# Mutating an antibody Fv against a Eubacteriales methyltransferase

The target is a methyltransferase from Eubacteriales, possibly a single domain of it: MNKLTIEIYLPAVLQRFDVQVPADMKLSQITQLVSEALAQLSGSLYSADTFPILCDQKSGEILNINMTAWDLGLRNGSRLMLI

The starting Fv, numbered sequentially along each chain, is: VH: QVQLQESGPGLVKPSETLSLTCTVSGGSISIRKVWWGWIRQPPGKGLEWIGSIMYVGVARYNPSLKSRVTISVDTSKNQFSLKMNSMTAADTAVYYCARELLYRDTSNGGQYSVYFDYWGQGTLVTVSS VL: QSALTQPPSVSGAPGQRVAISCTGSSANIGGGNFVHWYQQLPRTAPKLLIYGNSNRPSGVPDRFSGSQSGTSASLVITGLQPEDEADYFCQSQEGNTTIPVFGTGTKVTVL

A model of the two together, with the target as the first chain:
């Protein structure tokens, strides 16, 4: 299974994290898993909830949750924002 | 209850830049998952989304306007602003600021949608020489 | 940006039922994009009336209802009142994005 390394900007703590996600995983599942991981990595300064949202970091575009990371065009080094 | 109020000049000369500010009261502008938008309405016509910004400064723009629009936010003043360059008579409109929320119904597997629950009263901007 | 198509006007007598269509395509409403509705009374700002196809915010009378089917959405006003005379706009989004797209607007006249 191909994995992608994605940079996630977490504005709640003004920090950036690199995470690995399966390329064929739907963004809905990625968003939930990433939010839980970053809640732990931020020392609980970011609180995961049932409604986390991933956006493109530059354009602010909210990513379609029903598409896979690969079909969304995400690649190694893609930069996203978690809100 | 959150309230929004537009401010700025009502008259702009052709080719000049429109500058509007929206002041948010009754709540903080610095809210996760909330966007702050600008929408305009030419007299007697429909509504056109210009763009929206979230409190960290990331903005989304209407592609047809993106080349001449800048939206900014000043969290210390609880305000966000619109600049639109190269104004023409076609830009004469009432300009609204609005709070933009996200909607999703997980039971239908639907994608996120945005809608505007609170609107300012609007300010008429006339482009005339 | 392409607009969603609405009839320019509809009319009804007090107490009657009127319906306003909002017609899109398979790329928006037909692709599962939600529809929201706004009421704009004369010389006022738009007011949110319906969100997520059919949800009424607090304070909106239950005589307003929304629905979606296929590539279209509908706003229904039952028990039409004189204060319902206004412009009504639907709103969805373009394609797979969150770019808002508004309908062409419908003037409701109460006879």
């Amino acid at each position: 299974m191909n994995k992608l390394t994605i940079e996630i900007y977490l504005p709640a703590v003004l920090q950036r994290f690199d995470v690995q996600v399966p390329a064929d995983m739907k963004l809905s599942q990625i968003t939930q898993l990433v939010s839980e991981a970053l809640a732990q990595l931020s020392g609980s300064l970011y609180s995961a909830d049932t409604f986390p949202i991933l956006c493109d970091q530059k354009s602010g575009e909210i990513l379609n949750i029903n598409m896979t990371a690969w079909d969304l065009g995400l690649r190694n080094g893609s930069r996203l924002m978690l809100i | 209850q959150v309230q929004l109020q537009e401010s700025g000049p009502g008259l702009v000369k052709p080719s000049e830049t429109l500058s509007l500010t929206c002041t948010v009261s009754g709540g903080s502008i610095s809210i996760r998952k909330v966007w702050w938008g600008w929408i305009r309405q030419p007299p007697g016509k429909g509504l056109e989304w210009i763009g929206s910004i979230m409190y960290v400064g990331v903005a989304r723009y209407n592609p047809s306007l993106k080349s001449r629009v800048t939206i900014s936010v000043d969290t210390s003043k609880n305000q966000f602003s619109l600049k639109m360059n190269s104004m023409t008579a076609a830009d004469t409109a009432v300009y609204y600021c609005a709070r933009e929320l996200l909607y999703r119904d997980t039971s239908n597997g639907g994608q996120y949608s945005v809608y505007f629950d609170y609107w300012g009263q609007g300010t008429l901007v006339t482009v005339s020489s | 940006q392409s607009a969603l198509t609405q009839p320019p006007s509809v009319s009804g007598a007090p107490g009657q039922r009127v319906a306003i269509s909002c017609t899109g395509s398979s790329a928006n409403i037909g692709g599962g994009n939600f529809v929201h509705w706004y009421q704009q009374l004369p010389r006022t700002a738009p007011k949110l009336l319906i969100y997520g196809n059919s949800n009424r915010p607090s304070g909106v009378p239950d005589r307003f209802s929304g629905s979606q089917s296929g590539t279209s959405a509908s706003l229904v006003i039952t028990g039409l009142q004189p204060e319902d005379e206004a412009d009504y706009f639907c709103q969805s989004q373009e394609g797979n994005t969150t770019i808002p797209v508004f309908g062409t607007g419908t003037k409701v006249t109460v006879l």

All structures and binding effects here are computed predictions, not measurements.

## 1. Heavy Trp35 and Tyr112

Heavy Trp35, which lies against target Gly60, goes to Phe. Heavy Tyr112 in CDR-H3 goes to Pro; the tyrosine covers target Phe51, Ile53, Ile62 and Ile65 and hydrogen-bonds to the Pro52 backbone.

Owing to these mutations, the complex is predicted to strengthen, and this variant becomes the parent. Phe35 meets target Ile83, Pro112 rests on Ile53, and heavy Val56 gains target Tyr9, while heavy Leu102 loses Phe51. Proline may stiffen the loop, but neither mutation is tested alone.

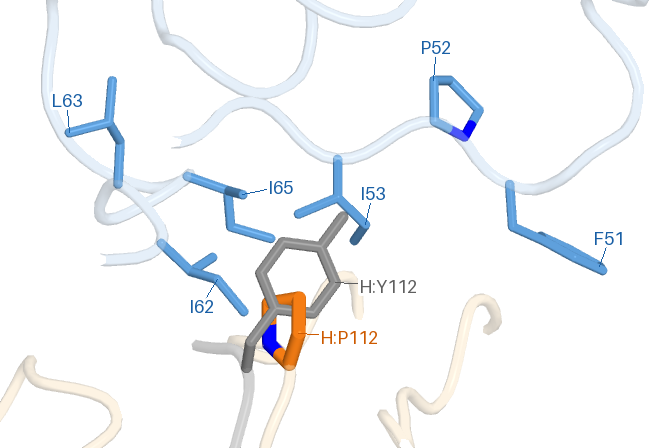
Heavy Tyr112 to Pro near target Phe51, Ile53, Ile62 and Ile65, with the old side chain gray, the new one orange and target residues blue. The close-ups each come from a single predicted structure, whose polar contacts are dashed; only those that persist from model to model count as bonds in the text.

## 2. Heavy Tyr55, Val56 and Arg60, light Thr98

The mutations are heavy Tyr55 to Arg, Val56 to Ser and Arg60 to Lys, with light Thr98 to Tyr. On the target, Tyr55 hydrogen-bonds to the Pro11 backbone, Val56 touches Tyr9 and Pro11, and Arg60 touches Gly60. Thr98 hydrogen-bonds to Glu61 and contacts Ile62.

The predicted interface is far worse, so the parent stays. The variant cannot be placed reliably on the target. Lost hydrogen bonds or lost nonpolar contact could each be responsible.

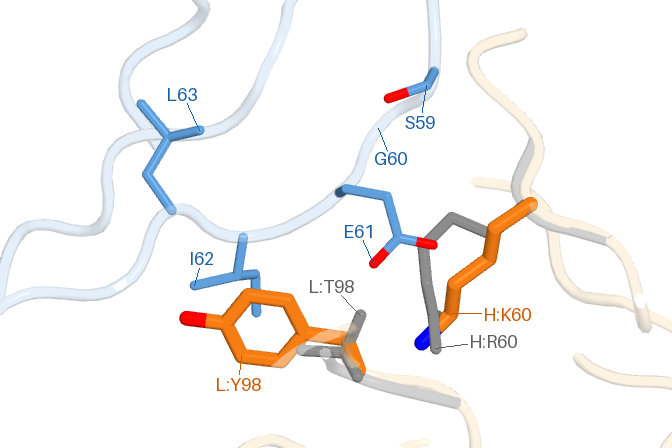
Light Thr98 to Tyr and heavy Arg60 to Lys, laid onto the parent's pose near target Gly60, Glu61 and Ile62.

## 3. Heavy Leu102

Heavy Leu102 in CDR-H3, which contacts target Ile62, goes to Ile.

The Ile102 form is predicted to grip the target far more tightly and becomes the parent. It reaches both Ile53 and Ile62. Heavy Pro112 also gains target Ile65, and light Thr98 adds a hydrogen bond to the Ile62 backbone. Leucine and isoleucine are isomers, so the gain probably comes from shape: branching nearer the backbone seems to fit this hydrophobic patch better.

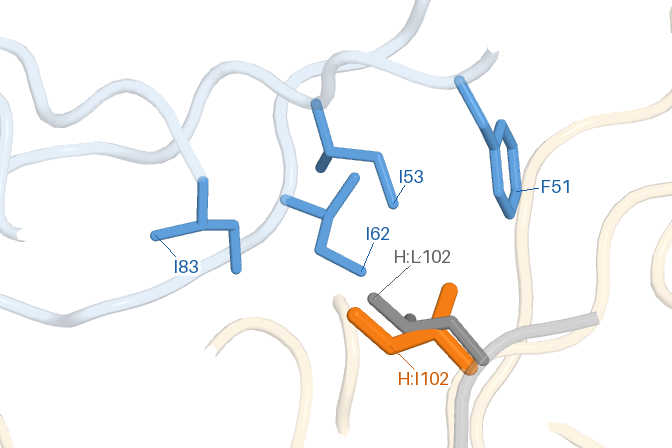
Heavy Leu102 to Ile among target Phe51, Ile53, Ile62 and Ile83.

## 4. Heavy Arg104 and Thr106

Heavy Arg104, lying on target Phe51, goes to Glu. Heavy Thr106, which has no stable contact, goes to Arg.

With this pair, the modelled complex strengthens, and both mutations carry forward. Glu104 keeps the Phe51 contact, while Arg106 joins it there and hydrogen-bonds to the target Thr50 backbone. Heavy Pro112 loses contact with Ile62. Arginine's long reach plausibly helps, though the charge reversal at 104 may also contribute.

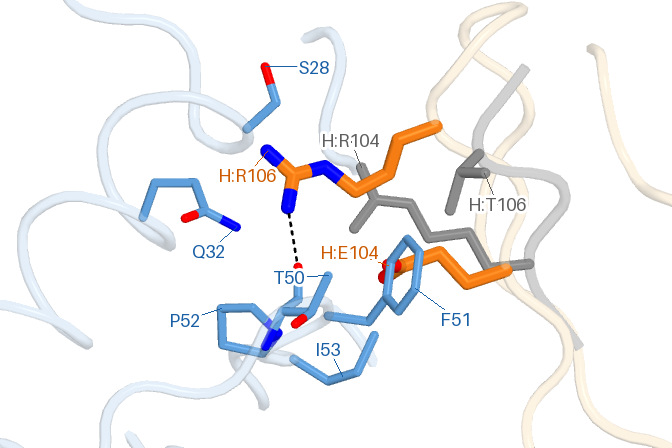
Heavy Arg104 to Glu and Thr106 to Arg near target Thr50, Phe51 and Pro52.

## 5. Heavy Lys33 and Glu104

Heavy Lys33 goes to His and heavy Glu104 to Val. The lysine, in CDR-H1, hydrogen-bonds to the target Phe51 backbone and leans on Ile83; the glutamate touches Phe51.

The interface is likely worse than the parent's, and the variant is dropped. His33 retains Ile83 but loses the hydrogen bond, and Val104 still touches Phe51. Light Thr98 no longer nestles against target Glu61. Histidine may be too short to replace lysine, although valine could share the blame.

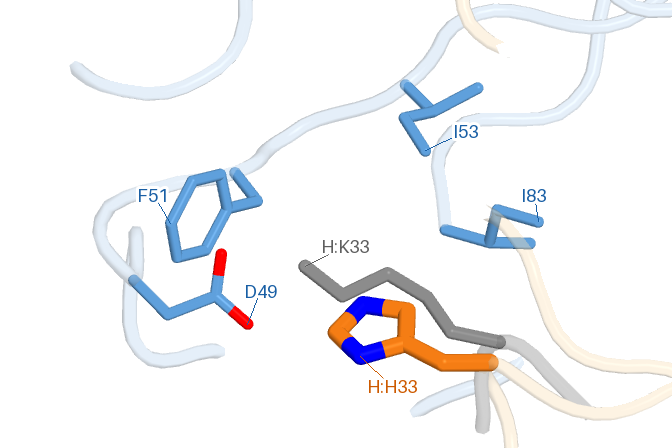
Heavy Lys33 to His near target Asp49, Phe51, Ile53 and Ile83.

## 6. Heavy Lys33

Heavy Lys33, with the same contacts to target Phe51 and Ile83, now goes to Tyr alone.

The Tyr33 form is expected to hold the target far less tightly, so lysine stays. The ring touches Phe51 and Ile83, and heavy Arg32 gains a hydrogen bond to target Tyr46, but the bond to the Phe51 backbone disappears. Both ring replacements lose that bond, suggesting that the site prefers a slender, flexible chain with a charged tip.

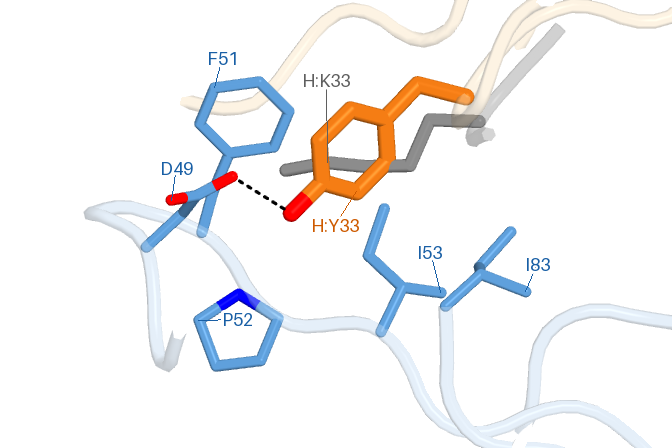
Heavy Lys33 to Tyr near target Asp49, Phe51, Ile53 and Ile83.

## 7. Heavy Phe35 and Tyr55

Heavy Phe35, which grazes target Gly60 and Ile83, goes to Val. Heavy Tyr55, hydrogen-bonded to the target Pro11 backbone, goes to Ile.

Owing to these mutations, the predicted complex weakens greatly, and the parent is kept. Neither new residue holds a contact, although heavy Met54 gains target Gly60 and heavy Pro112 regains Ile62. The smaller side chains probably fall short of the target, and the missing rings may also have supported the binder's loops.

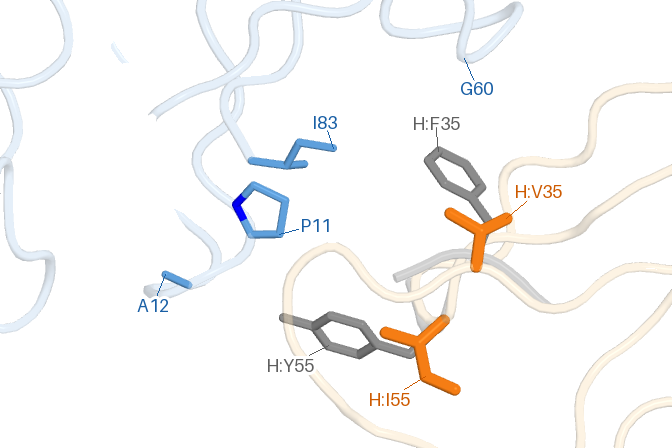
Heavy Tyr55 to Ile and Phe35 to Val near target Pro11, Ala12, Gly60 and Ile83.

## 8. Heavy Arg32, Phe35 and Tyr55, light Thr98

Heavy Arg32, which forms a salt bridge with target Asp49 and touches Ile83, goes to Tyr. Heavy Phe35, near Gly60 and Ile83, goes to Lys, and heavy Tyr55, bonded to Pro11, goes to Thr. Light Thr98, hydrogen-bonded to target Glu61 and the Ile62 backbone, goes to Ile.

The computed interface is far poorer, and the parent stands. No dependable binding pose emerges. Several polar links are at risk together, and a charge arrives beside Ile83, so no single cause can be assigned.

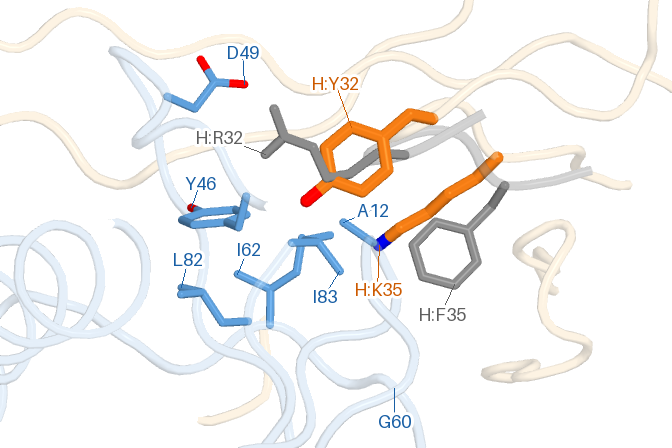
Heavy Arg32 to Tyr and Phe35 to Lys near target Tyr46, Asp49, Gly60 and Ile83.

## 9. Heavy Met54, Glu104, Gly110 and Val114

Heavy Met54, touching target Pro11, Met81 and Ile83, goes to Leu, and heavy Glu104, on Phe51, goes to Tyr. Heavy Gly110 goes to Arg and heavy Val114 to Leu; these only brush Ile65 and Ile62, respectively.

This form is predicted to grip more tightly and becomes the parent. Tyr104 spans Phe51 and Ile65, Leu54 keeps only Met81, and Arg110 and Leu114 remain marginal. Heavy Phe35 settles onto Ile83, while light Thr98 loses its bond to the Ile62 backbone. An aromatic ring across two hydrophobic residues is an attractive explanation, but its effect is not isolated.

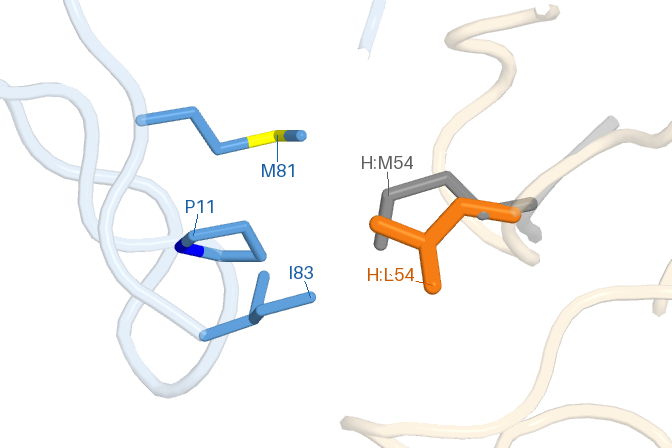
Heavy Met54 to Leu beside target Pro11, Met81 and Ile83.

## 10. Heavy Ile102

Heavy Ile102, seated on target Ile53 and Ile62, goes to Arg.

Owing to this one mutation, the modelled complex weakens sharply, and isoleucine is retained. The binder has no convincing placement. A large charged group is probably costly to bury against two isoleucines, which cannot replace its hydrogen bonds to water.

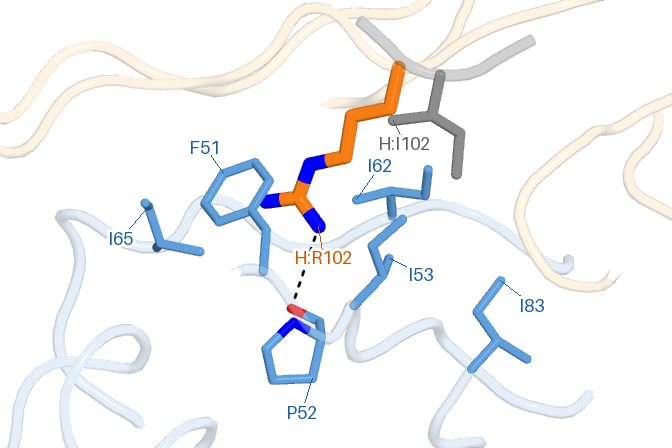
Heavy Ile102 to Arg among target Phe51, Ile53, Ile62 and Ile65.

## 11. Heavy Phe116, light Asn55

Heavy Phe116 goes to Leu and light Asn55, in CDR-L2, to Lys. Neither has a lasting target contact.

The interface is likely about equal to the parent's, and the mutations are not adopted. The new residues also stay clear of the target, which presumably explains the indifference.

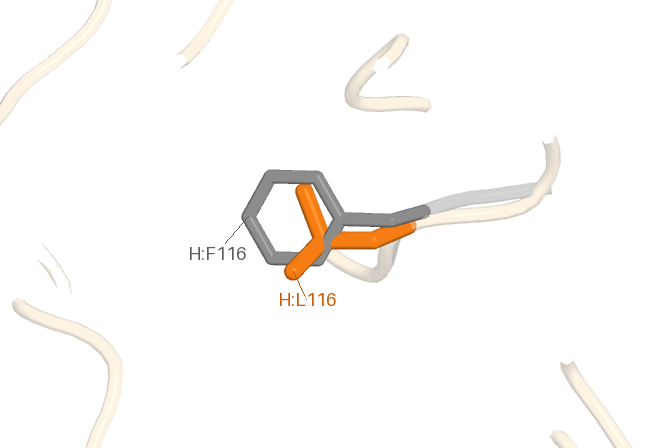
Heavy Phe116 to Leu, with no target residue near enough to draw.

## 12. Heavy Arg60, Tyr104, Arg106 and Pro112

The heavy chain takes Arg60 to Leu, Tyr104 to Leu, Arg106 to Lys and Pro112 to Arg. In that order, the old residues touch target Gly60; Phe51 and Ile65; Phe51; and Ile53 and Ile65.

This form is expected to grip far less tightly and is discarded. Its position on the target is uncertain. Arg112 is a reasonable suspect, since it brings charge to a hydrophobic patch and frees the loop backbone, but the other mutations may matter too.

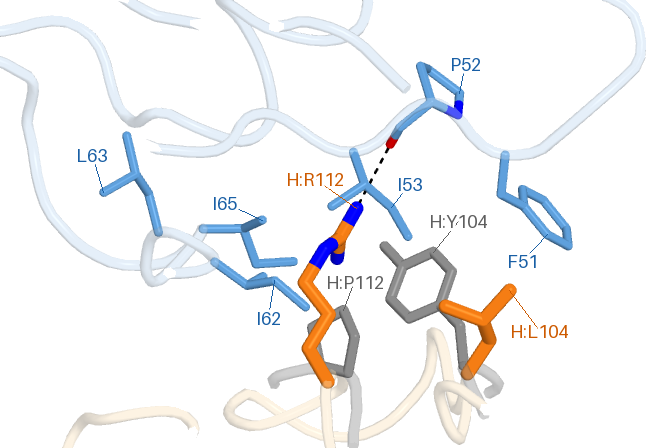
Heavy Pro112 to Arg and Tyr104 to Leu near target Phe51, Ile53, Ile62 and Ile65.

## 13. Heavy Asn108, light Phe34

Heavy Asn108 goes to Thr and light Phe34, in CDR-L1, to Tyr. Neither engages the target consistently.

With these mutations, the predicted complex stays about as stable as before, and the parent remains. Both replacements are conservative and make no steady contact, so there is probably little to gain or lose.

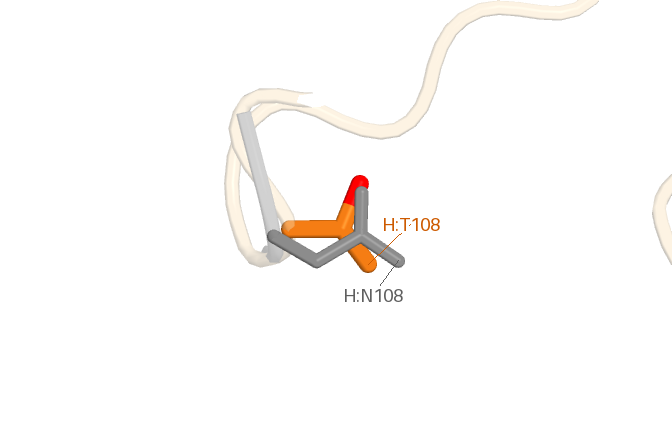
Heavy Asn108 to Thr, with no target residue in drawing range.

## 14. Heavy Ile102, Tyr104 and Gln111, light Thr97

Heavy Ile102, on target Ile53 and Ile62, goes to Lys, and heavy Tyr104, on Phe51 and Ile65, goes to Ile. Heavy Gln111, which touches target Asn64 and hydrogen-bonds to the Leu63 and Ile65 backbones, goes to Leu. Light Thr97, just reaching target Glu61, goes to Arg.

The predicted interface is far worse than that of the parent, which is kept. No reliable pose is found. Lys102 echoes the charge problem inferred in variant 10, and leucine cannot make glutamine's side-chain hydrogen bonds; either could contribute.

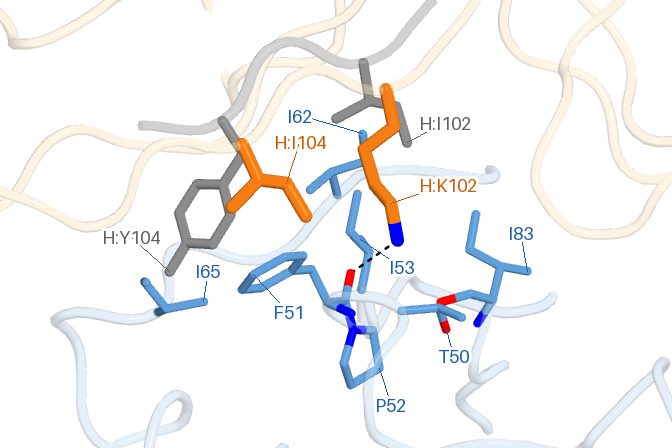
Heavy Ile102 to Lys and Tyr104 to Ile near target Phe51, Ile53, Ile62 and Ile65.

## 15. Heavy Phe116, light Pro100

Heavy Phe116 again goes to Leu, now with light Pro100 to Ile. Neither old residue has a stable target contact.

This form is predicted to grip about as tightly as the parent and is not carried forward. The replacements gain no contacts. Together with variant 11, this suggests that the ring at heavy 116 matters little to the interface.

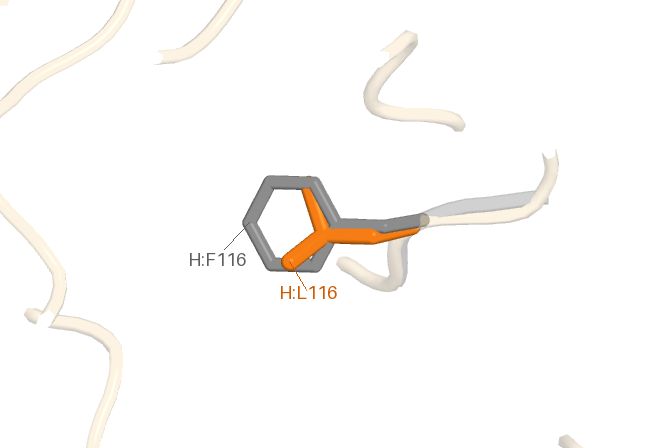
Heavy Phe116 to Leu, too far from the target for any of its residues to appear.

## 16. Heavy Ile102, light Thr97

Heavy Ile102, against target Ile53 and Ile62, goes to Asn. Light Thr97, at the fringe of target Glu61, goes to Val.

Owing to this pair, the computed complex weakens greatly, and the parent stays. Again the binder cannot be placed with confidence. Asparagine is close to isoleucine in size but polar, so the patch may disfavor polarity as well as charge, though Val97 is not ruled out.

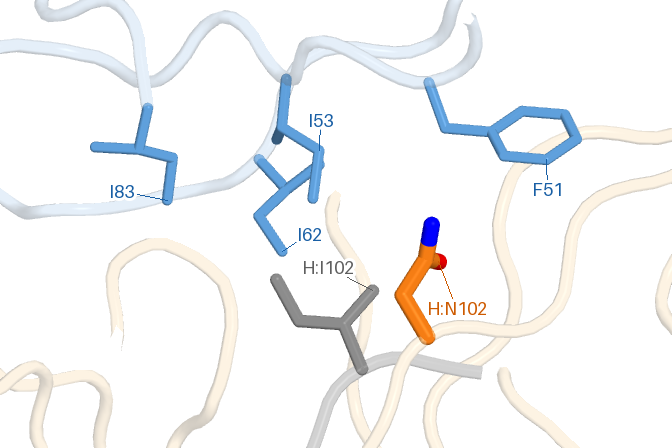
Heavy Ile102 to Asn among target Phe51, Ile53, Ile62 and Ile83.

## The best design and what the target favors

Variant 9 is the best overall, with a confidently modelled interface and a predicted binding far better than the starting Fv's. Its new residues, all in the heavy chain, are Phe35, Leu54, Ile102, Tyr104, Arg106, Arg110, Pro112 and Leu114.

Its sequence is: VH: QVQLQESGPGLVKPSETLSLTCTVSGGSISIRKVFWGWIRQPPGKGLEWIGSILYVGVARYNPSLKSRVTISVDTSKNQFSLKMNSMTAADTAVYYCARELIYYDRSNGRQPSLYFDYWGQGTLVTVSS VL: QSALTQPPSVSGAPGQRVAISCTGSSANIGGGNFVHWYQQLPRTAPKLLIYGNSNRPSGVPDRFSGSQSGTSASLVITGLQPEDEADYFCQSQEGNTTIPVFGTGTKVTVL

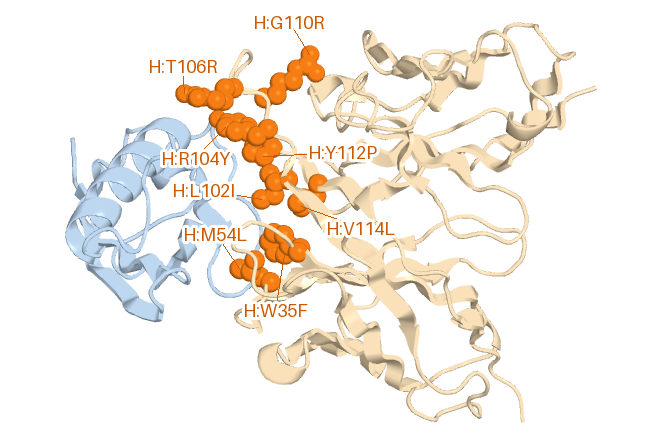
The whole final complex, with the target pale blue, the binder pale orange and side chains that differ from the start as orange spheres.

The predictions favor close nonpolar cover of target Phe51, Ile53, Ile62 and Ile65. The clearest preference is isoleucine at heavy 102. Heavy Pro112, Tyr104 and the long Arg106 complete this cover, though each arrived with other mutations.

Around target Ile83, the predictions favor flexible Lys33 and aromatic Phe35 in the heavy chain, with Arg32 also reaching Tyr46. Aliphatic heavy Leu54 and Val58 meet target Met81, and Val56 meets Tyr9 and Pro11. Polar groups suit the target loop from Glu61 to Asn66, where light Thr98, heavy Gln111 and the heavy Gly109 backbone supply hydrogen bonds.

The models argue against charged or polar residues at heavy 102 and rings at heavy 33. Replacing heavy Tyr55 or light Thr98 also looks risky, although both were changed only in combinations. Mutations at positions that do not touch the target, tried on their own, leave predicted binding about the same.